# Fitting an antibody to a protochlorophyllide reductase-like domain

Nonpolar side chains offer a binder surface to bury, but little of the directional guidance that hydrogen bonds provide. This site combined such side chains, on helices and adjoining loops, with nearby charges of both signs. The chemical problem was to cover the former while accommodating the latter.

The target was a Bacillales protein containing a light-independent protochlorophyllide reductase subunit B-like C-terminal domain, and the binder was an antibody Fv. All structures and binding effects described here came from computational prediction, not from experiment.

Target: MKWQDESAQLLDELMKPLPVFVRPMAKKSIKSKVEQVAQQAGAEEVNKDHVVRGYIMAAPDKSRAVTALEANQIDLSPYADLLK

Starting design: VH: QVQLQQSDAELVKPGASVKISCKASGYTSTNSQMHWAKQKPEQGLEWIGYININSGSTKYNEKFKGKATLTADKSSSTAYMQLNSLTSEDSAVYFCKRLDGEHWGQGTTLTVSS VL: DIQMTQSPASLSVSVGETVTITCRASENINYALAWYQQKQGKSPQLLVYAADFLADGVPSRFSGSGSGTQYSLKINSLQSEDFGSYYCQHMSESSSTFGGGTRLEIK

Folding the sequences together gives this model.
Amino acid sequence: MKWQDESAQLLDELMKPLPVFVRPMAKKSIKSKVEQVAQQAGAEEVNKDHVVRGYIMAAPDKSRAVTALEANQIDLSPYADLLK
Amino acid sequence: QVQLQQSDAELVKPGASVKISCKASGYTSTNSQMHWAKQKPEQGLEWIGYININSGSTKYNEKFKGKATLTADKSSSTAYMQLNSLTSEDSAVYFCKRLDGEHWGQGTTLTVSS
Amino acid sequence: DIQMTQSPASLSVSVGETVTITCRASENINYALAWYQQKQGKSPQLLVYAADFLADGVPSRFSGSGSGTQYSLKINSLQSEDFGSYYCQHMSESSSTFGGGTRLEIK
């Protein structure tokens, strides 16, 4: 599935707080969730909205996810229901 | 798809040595460490140490220095653990695993019996 | 060396209950913690890595949390297949330590 450049970049930035040795496993796992979100939305490409949603799904403890997303200047208001 | 295949169960006498193998197949490009753990019946897991299959460098839990010797064959992607001077306290299941914890070998049961 | 203290050592619970297992590290491990499930006679299976990320295929009733020296694994609405043993591990490229384990049994 094709990814927008800024979406691939955001995924890489979201991996940086994790230990280096788990980043390949984490990236693979989160990429799979992101592509599932994009497919369910009927999208031809992965955008940043799909990345944010897939990332939140991978980390049930939302507080750490919020910190990482805010550090990347993501507006969280569209995701309020997912972050509850 | 990554798989870790360990050698078969061993039954040995006290004082002997044994060499357990762990062959990695499939692609794992980012970490070359193979870790080993011991689990006695109905007990917890103990970390033994690791070997970097590519460089051959090792690190041991102090408890297992002198008991375990870790080696590797880079060309076959196989790690080995030799256990020396065996006693009944060495009877356990031994696992190999990757550092990230995603892949474990099936375990090798060692029984040390007179 | 880092010591990992896991509690409780065993727990007897019914299907549908919520379970929390904890691990305390002797020093800050900065989220470098994994949780495993082990069925009797089987290899451990990764549930959680980096303290709070779920491994592939792990149901969302499992969640990891914590920071610094204190970490937890929570199982909501326990299912019959969740019985077994659970271990935390400090994950490090230089050394590693397992928690003592928690045996989760049907009440």
């Amino acid at each position: 599935m094709k990814w927008q450049d800024e979406s691939a970049q955001l995924l890489d930035e979201l991996m940086k707080p994790l230990p280096v040795f788990v980043r390949p496993m984490a990236k693979k796992s989160i990429k799979s969730k992101v592509e599932q979100v994009a497919q369910q939305a009927g999208a031809e490409e992965v955008n940043k909205d799909h990345v944010v949603r897939g990332y939140i799904m991978a980390a049930p403890d939302k507080s750490r996810a919020v910190t990482a997303l805010e550090a990347n200047q993501i507006d969280l208001s569209p995701y309020a229901d997912l972050l509850k | 798809q990554v798989q870790l295949q360990q050698s078969d169960a061993e039954l040995v006498k006290p004082g002997a040595s044994v060499k357990i193998s762990c062959k990695a197949s499939g692609y794992t490009s980012t970490n070359s460490q193979m870790h080993w753990a011991k689990q006695k019946p109905e007990q917890g897991l103990e970390w033994i140490g690791y070997i970097n299959i590519n460089s051959g460098s090792t690190k041991y839990n102090e408890k297992f220095k002198g008991k375990a010797t870790l080696t590797a064959d880079k060309s076959s992607s196989t790690a080995y653990m030799q256990l020396n001077s065996l006693t009944s306290e060495d009877s356990a299941v031994y696992f190999c695993k990757r550092l990230d914890g995603e892949h474990w070998g099936q375990g090798t049961t060692l029984t040390v019996s007179s | 060396d880092i010591q990992m203290t896991q509690s409780p050592a065993s727990l007897s619970v019914s299907v549908g209950e919520t379970v929390t297992i904890t691990c305390r590290a002797s020093e800050n491990i900065n989220y470098a913690l994994a949780w495993y499930q082990q069925k009797q006679g089987k290899s451990p299976q990764l549930l959680v890595y980096a303290a709070d990320f779920l491994a592939d295929g792990v149901p969302s009733r499992f969640s990891g949390s914590g920071s610094g020296t204190q970490y937890s694994l929570k199982i909501n609405s326990l299912q019959s297949e969740d019985f077994g043993s659970y271990y935390c591990q400090h994950m490090s490229e230089s050394s590693s330590t397992f928690g003592g384990g928690t045996r989760l049994e049907i009440k």

Binder residues are labelled HC (heavy chain) or LC (light chain) and numbered sequentially along each chain, not by an antibody scheme. Unlabelled residues belong to the target.

## HC Leu99Phe

The HC Leu99Phe mutant ranked far lower than the starting design. The CDR-H3 leucine had rested against Phe21, whereas the mutant could not be placed reliably on the target. Aromatic rings can pair well, but this one may have needed more room than was available.

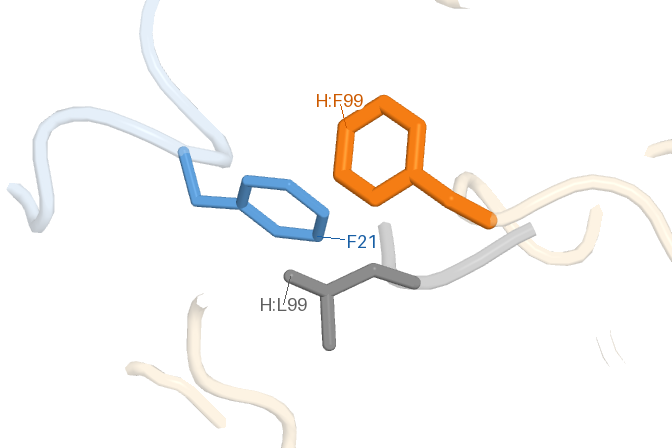
HC Leu99Phe beside Phe21, with the old side chain gray, the new one orange and target residues blue. Throughout, dashed lines are the polar contacts of just the one model drawn; the text goes by what most predictions agree on, which may be fewer bonds.

## LC Asp52Ser and LC Ser94Asp

Together, LC Asp52Ser and LC Ser94Asp outperformed the starting design in silico, and both were carried forward. The CDR-L2 aspartate had formed a salt bridge with Arg64 but lay close to the like-charged Asp61. Serine hydrogen-bonded to Arg64 without that repulsion. LC position 94, in CDR-L3, had no stable target contact before or after. Charge relief was thus a plausible explanation, although neither substitution was tested alone.

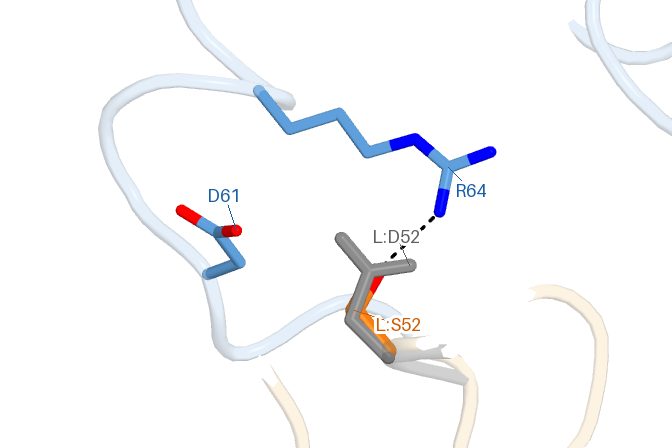
LC Asp52Ser with Asp61 and Arg64.

## LC Leu54Pro

LC Leu54Pro was expected to be a weaker binder than the best design so far. Proline preserved this CDR-L2 position's contact with Pro60, but the main-chain hydrogen bond to Ala58 disappeared. Proline lacks an amide hydrogen and restricts the backbone, and either property could have disturbed the pairing.

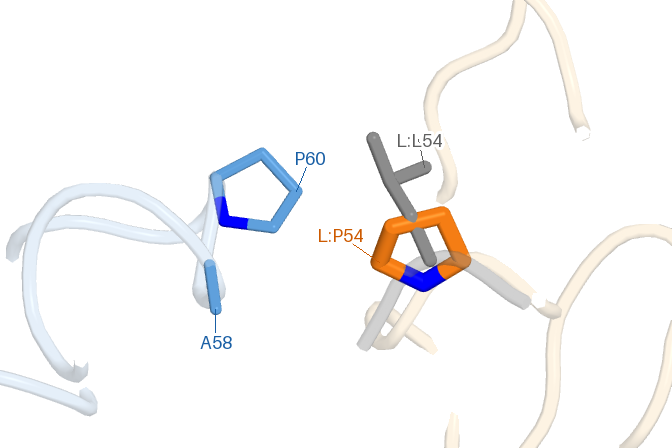
LC Leu54Pro with Ala58 and Pro60.

## HC Asp100Glu

HC Asp100Glu underperformed by a wide margin in silico. The longer CDR-H3 side chain reached Val22 as well as Met25, and LC Ala32 met Pro19. However, LC Tyr49 lost Val22, and LC Asp56 lost its hydrogen bond to Ser29. Extending a carboxylate toward nonpolar surface may have unsettled its neighbours.

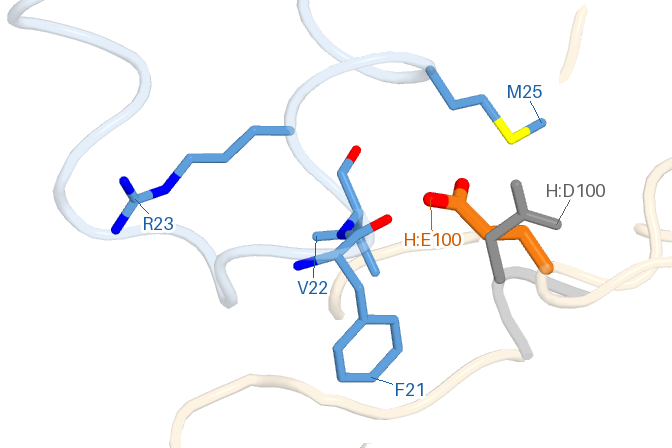
HC Asp100Glu with Phe21, Val22, Arg23 and Met25.

## LC Leu54Ala and LC Glu93Asp

The mutant combining LC Leu54Ala and LC Glu93Asp ranked lower. Alanine only grazed Ser29 and Ala58, giving up both the Pro60 contact and the main-chain hydrogen bond. LC Asp93, in CDR-L3, still touched Phe21, while Val22 changed partners from LC Tyr49 to LC Met91. The leucine may have helped position its own backbone, but the two substitutions could not be judged separately.

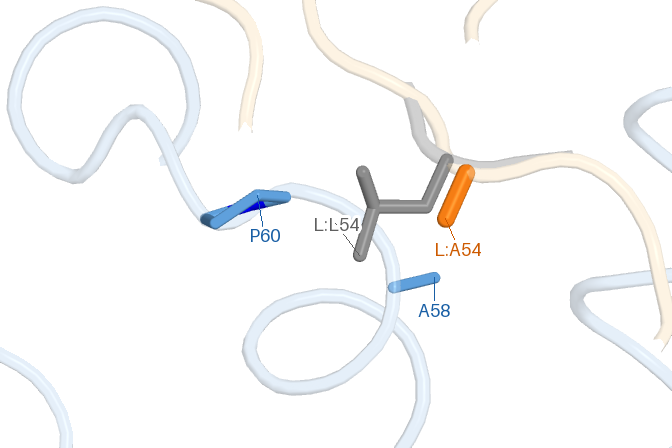
LC Leu54Ala with Ala58 and Pro60.

## LC Phe53Trp

LC Phe53Trp was expected to be a stronger binder and became the best design so far. The CDR-L2 phenylalanine had lain among Leu18, Ile30, Tyr55 and Ala59. Tryptophan gave up Tyr55, kept the others and added Ala26 and Pro60.

Its surroundings shifted too. LC Tyr49 gained a hydrogen bond to the Ala26 backbone, LC Ser52 replaced LC Leu54 against Pro60, and the hydrogen bonds from LC Ala50 and LC Ser52 to Arg64 vanished. Broader coverage of this nonpolar patch apparently outweighed those losses.

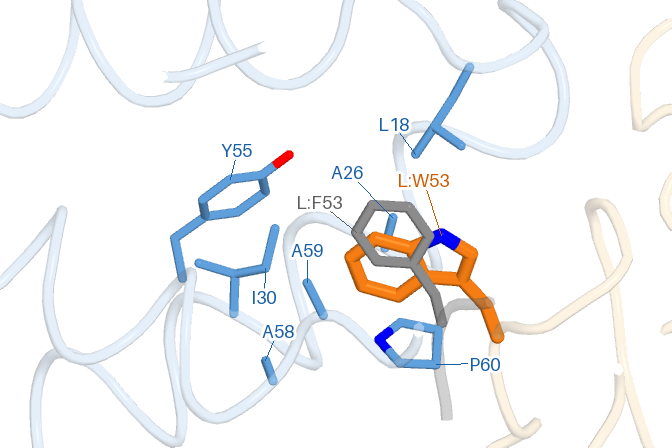
LC Phe53Trp with Leu18, Ala26, Ile30, Tyr55, Ala58, Ala59 and Pro60.

## HC Glu102Asp and LC Tyr31Trp

Pairing HC Glu102Asp with LC Tyr31Trp gave a mutant that ranked much lower. The shortened CDR-H3 side chain no longer held Met25, while the CDR-L1 tryptophan lay against Arg64 as tyrosine had. HC Asp100 also lost Met25, and LC Glu93 lost Phe21. Uncovering the methionine may have been costly, though the tryptophan could have contributed.

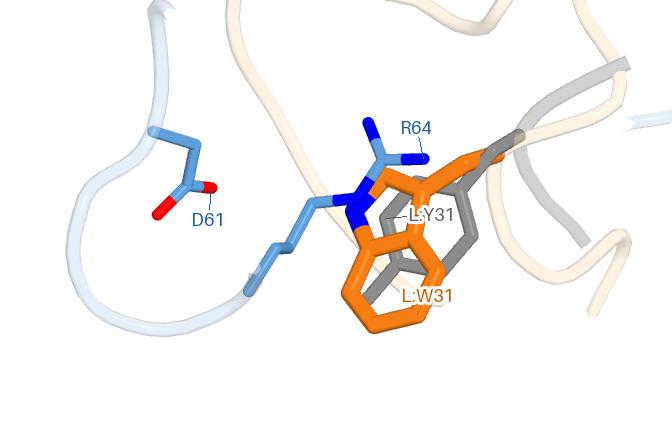
LC Tyr31Trp with Asp61 and Arg64.

## LC Trp53Ile

LC Trp53Ile was expected to be a far weaker binder. Tryptophan had spanned the patch from Leu18 to Pro60, and with isoleucine no dependable binding geometry emerged. Hydrophobicity alone seemed insufficient, since a small branched side chain cannot cover the same area as a broad ring.

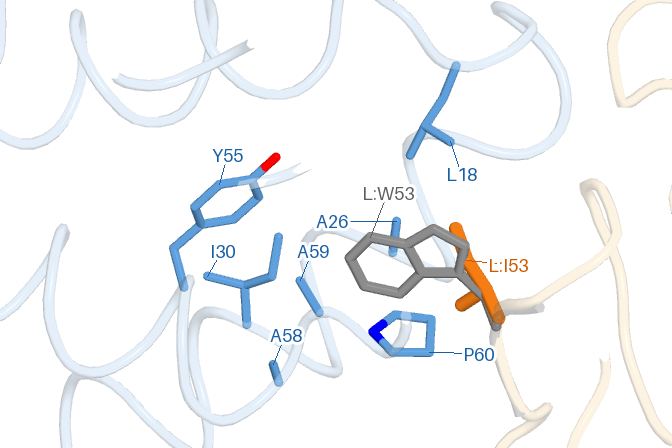
LC Trp53Ile laid onto the earlier design's pose, with Leu18, Ala26, Ile30, Tyr55, Ala58, Ala59 and Pro60.

## LC Tyr49Phe and LC Ala50Ser

With LC Tyr49Phe and LC Ala50Ser, the design underperformed heavily in silico. At framework position LC 49, phenylalanine retained Val22, Met25 and Ala26 but not the hydrogen bond to the Ala26 backbone. The neighbouring CDR-L2 serine brushed Pro19 and Val22, losing alanine's faint contacts with Leu18 and Arg64, and LC Asp56 met Lys28. The missing tyrosine hydroxyl was a likely cause, although a polar serine beside nonpolar surface might also have hurt.

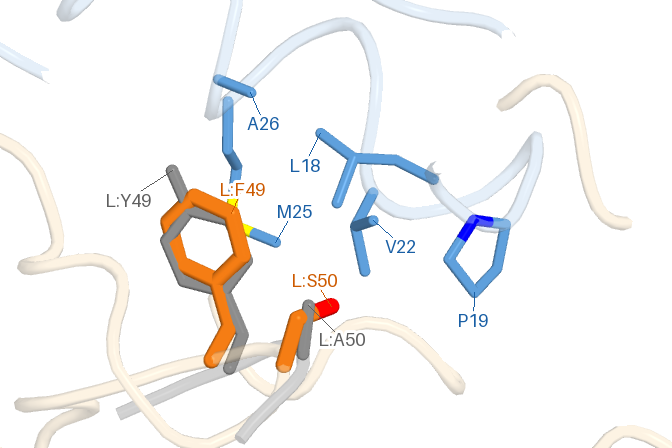
LC Tyr49Phe and LC Ala50Ser with Leu18, Pro19, Val22, Met25 and Ala26.

## HC Leu99Phe with LC Trp53 in place

Made in the best design so far, HC Leu99Phe again ranked far lower. This time the ring could be placed against Phe21, as leucine had been, but LC Glu93 lost its contact there. That small change hardly explained the drop, although poor results in both backgrounds suggested a preference for leucine's shape.

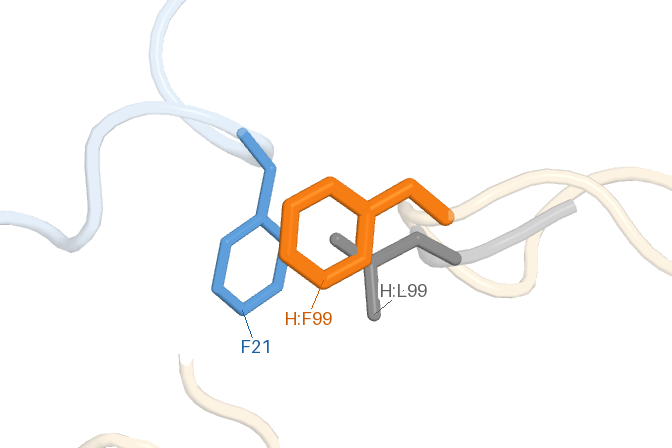
HC Leu99Phe with Phe21.

## LC Ala32Gly and LC Asp94Lys

LC Ala32Gly with LC Asp94Lys ranked about level with the best design so far and was not kept. Neither position, in CDR-L1 and CDR-L3 respectively, engaged the target steadily before or after. This probably explained why removing a methyl group and reversing a charge mattered so little.

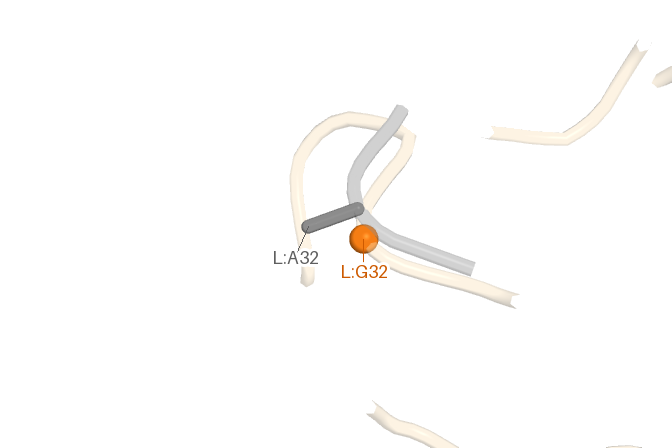
LC Ala32Gly, with no target residue close enough to be drawn.

## LC Ala32Tyr

LC Ala32Tyr outperformed the best design so far in silico and took its place. Where alanine had made no lasting contact, tyrosine reached Pro19 and Phe21, although LC Glu93 let go of Phe21. Aromatic rings pack well against both proline and phenylalanine, and this one appeared to fill unused space.

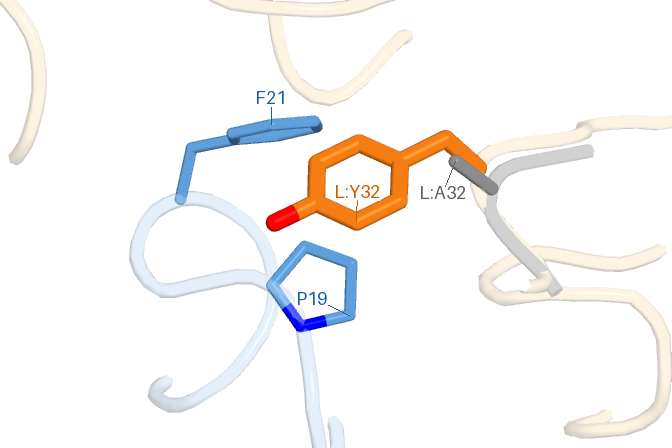
LC Ala32Tyr with Pro19 and Phe21.

## HC Asp100Tyr

HC Asp100Tyr was expected to be a much weaker binder. Aspartate had touched Phe21 and Met25. Tyrosine kept both, added Val22 and Pro24, and hydrogen-bonded to the Phe21 backbone, so the contacts did not account for the result. Since glutamate had also fared poorly, the short aspartate may have suited the available space or the conformation of CDR-H3.

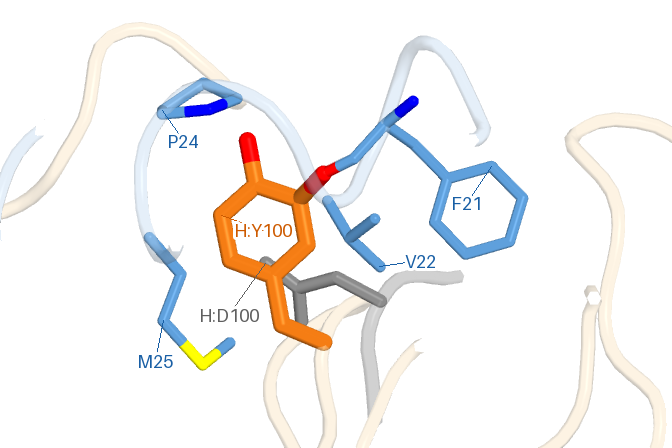
HC Asp100Tyr with Phe21, Val22, Pro24 and Met25.

## LC Met91Arg

LC Met91Arg left the ranking essentially unchanged and was not adopted. The CDR-L3 arginine lay against Phe21 as methionine had, and LC Glu93 regained its contact with that ring. Arginine's long aliphatic stem may have stood in for methionine.

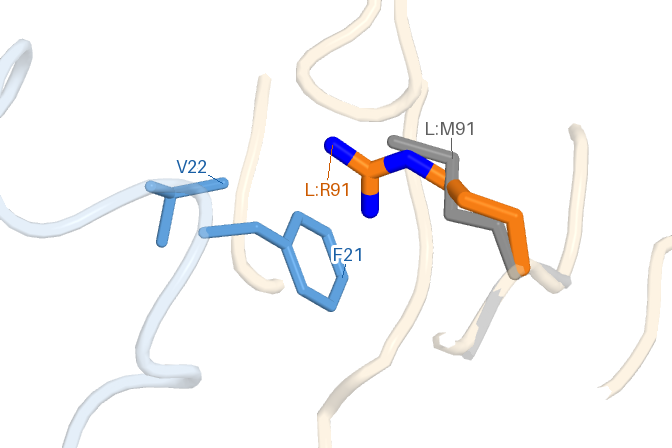
LC Met91Arg with Phe21 and Val22.

## LC Tyr49Leu

The LC Tyr49Leu mutant ranked far below the best design so far. Tyrosine had covered Val22, Met25 and Ala26, and in that design it hydrogen-bonded to the backbones of Met25 and Ala26. Leucine touched Phe21, Val22 and Met25 but made no such bonds, and HC Asp100 lost Met25. A new LC Ala50 contact with Val22 and a salt bridge from LC Asp56 to Lys28 apparently could not compensate.

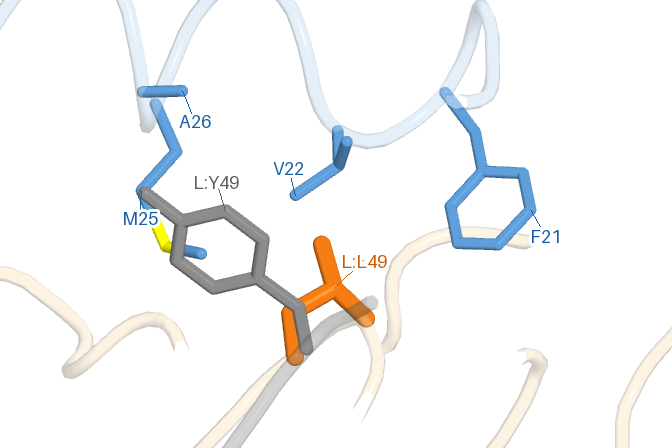
LC Tyr49Leu with Phe21, Val22, Met25 and Ala26.

## LC Tyr49Lys

LC Tyr49Lys underperformed severely in silico, and its position on the target was uncertain. Lysine can donate hydrogen bonds, but it offered a flexible, charged chain where tyrosine's ring had covered Val22, Met25 and Ala26. Taken together, the mutants at this position suggested a need for both ring and hydroxyl.

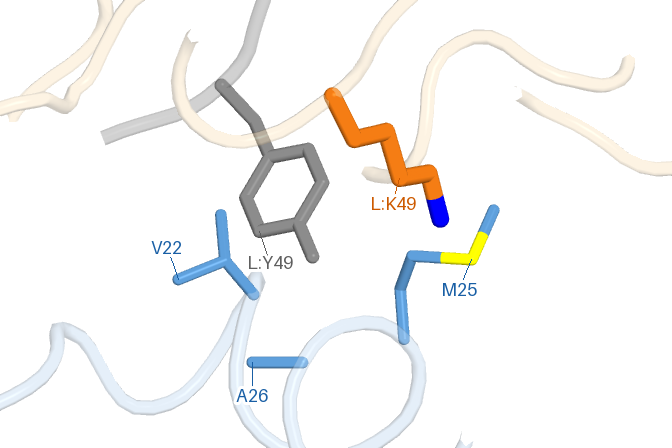
LC Tyr49Lys with Val22, Met25 and Ala26.

## The final design

The best design overall carried LC Ala32Tyr, LC Asp52Ser, LC Phe53Trp and LC Ser94Asp on an unchanged heavy chain. It ranked far higher than the start, and its interface was predicted with confidence.

Final design: VH: QVQLQQSDAELVKPGASVKISCKASGYTSTNSQMHWAKQKPEQGLEWIGYININSGSTKYNEKFKGKATLTADKSSSTAYMQLNSLTSEDSAVYFCKRLDGEHWGQGTTLTVSS VL: DIQMTQSPASLSVSVGETVTITCRASENINYYLAWYQQKQGKSPQLLVYAASWLADGVPSRFSGSGSGTQYSLKINSLQSEDFGSYYCQHMSEDSSTFGGGTRLEIK

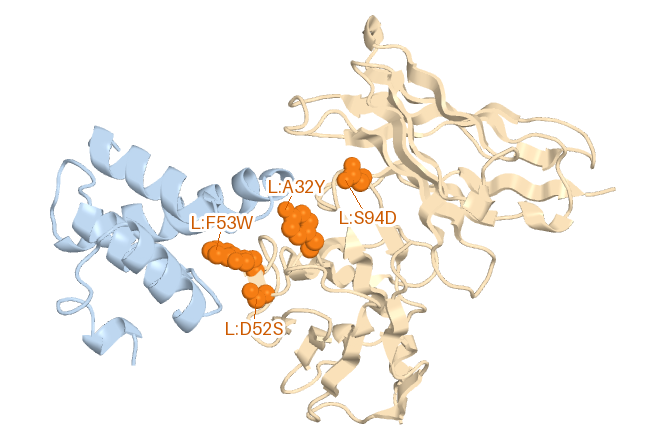
The whole final complex, with the target pale blue, the binder pale orange and the side chains that differ from the start as orange spheres.

## What the target asked of a binder

The predictions favored well-placed light-chain aromatics: LC Trp53 across Leu18, Ala26, Ile30, Ala59 and Pro60; LC Tyr32 against Pro19 and Phe21; and LC Tyr49 over Val22, Met25 and Ala26, with hydrogen bonds to the target backbone. Around Phe21 and Met25, they favored keeping HC Leu99, HC Asp100 and, less certainly, HC Glu102. Leucine was preferred at LC 54, and a small neutral residue probably suited LC 52, near Asp61. LC 91 tolerated methionine or arginine, and LC 94 appeared indifferent to charge.

The changes to avoid, by these predictions, were added bulk at HC 99 or HC 100, a small aliphatic residue at LC 53, proline at LC 54 and the replacement of LC Tyr49. Larger side chains were favored where they extended the light chain's nonpolar coverage, but extra contacts alone did not ensure stronger predicted binding.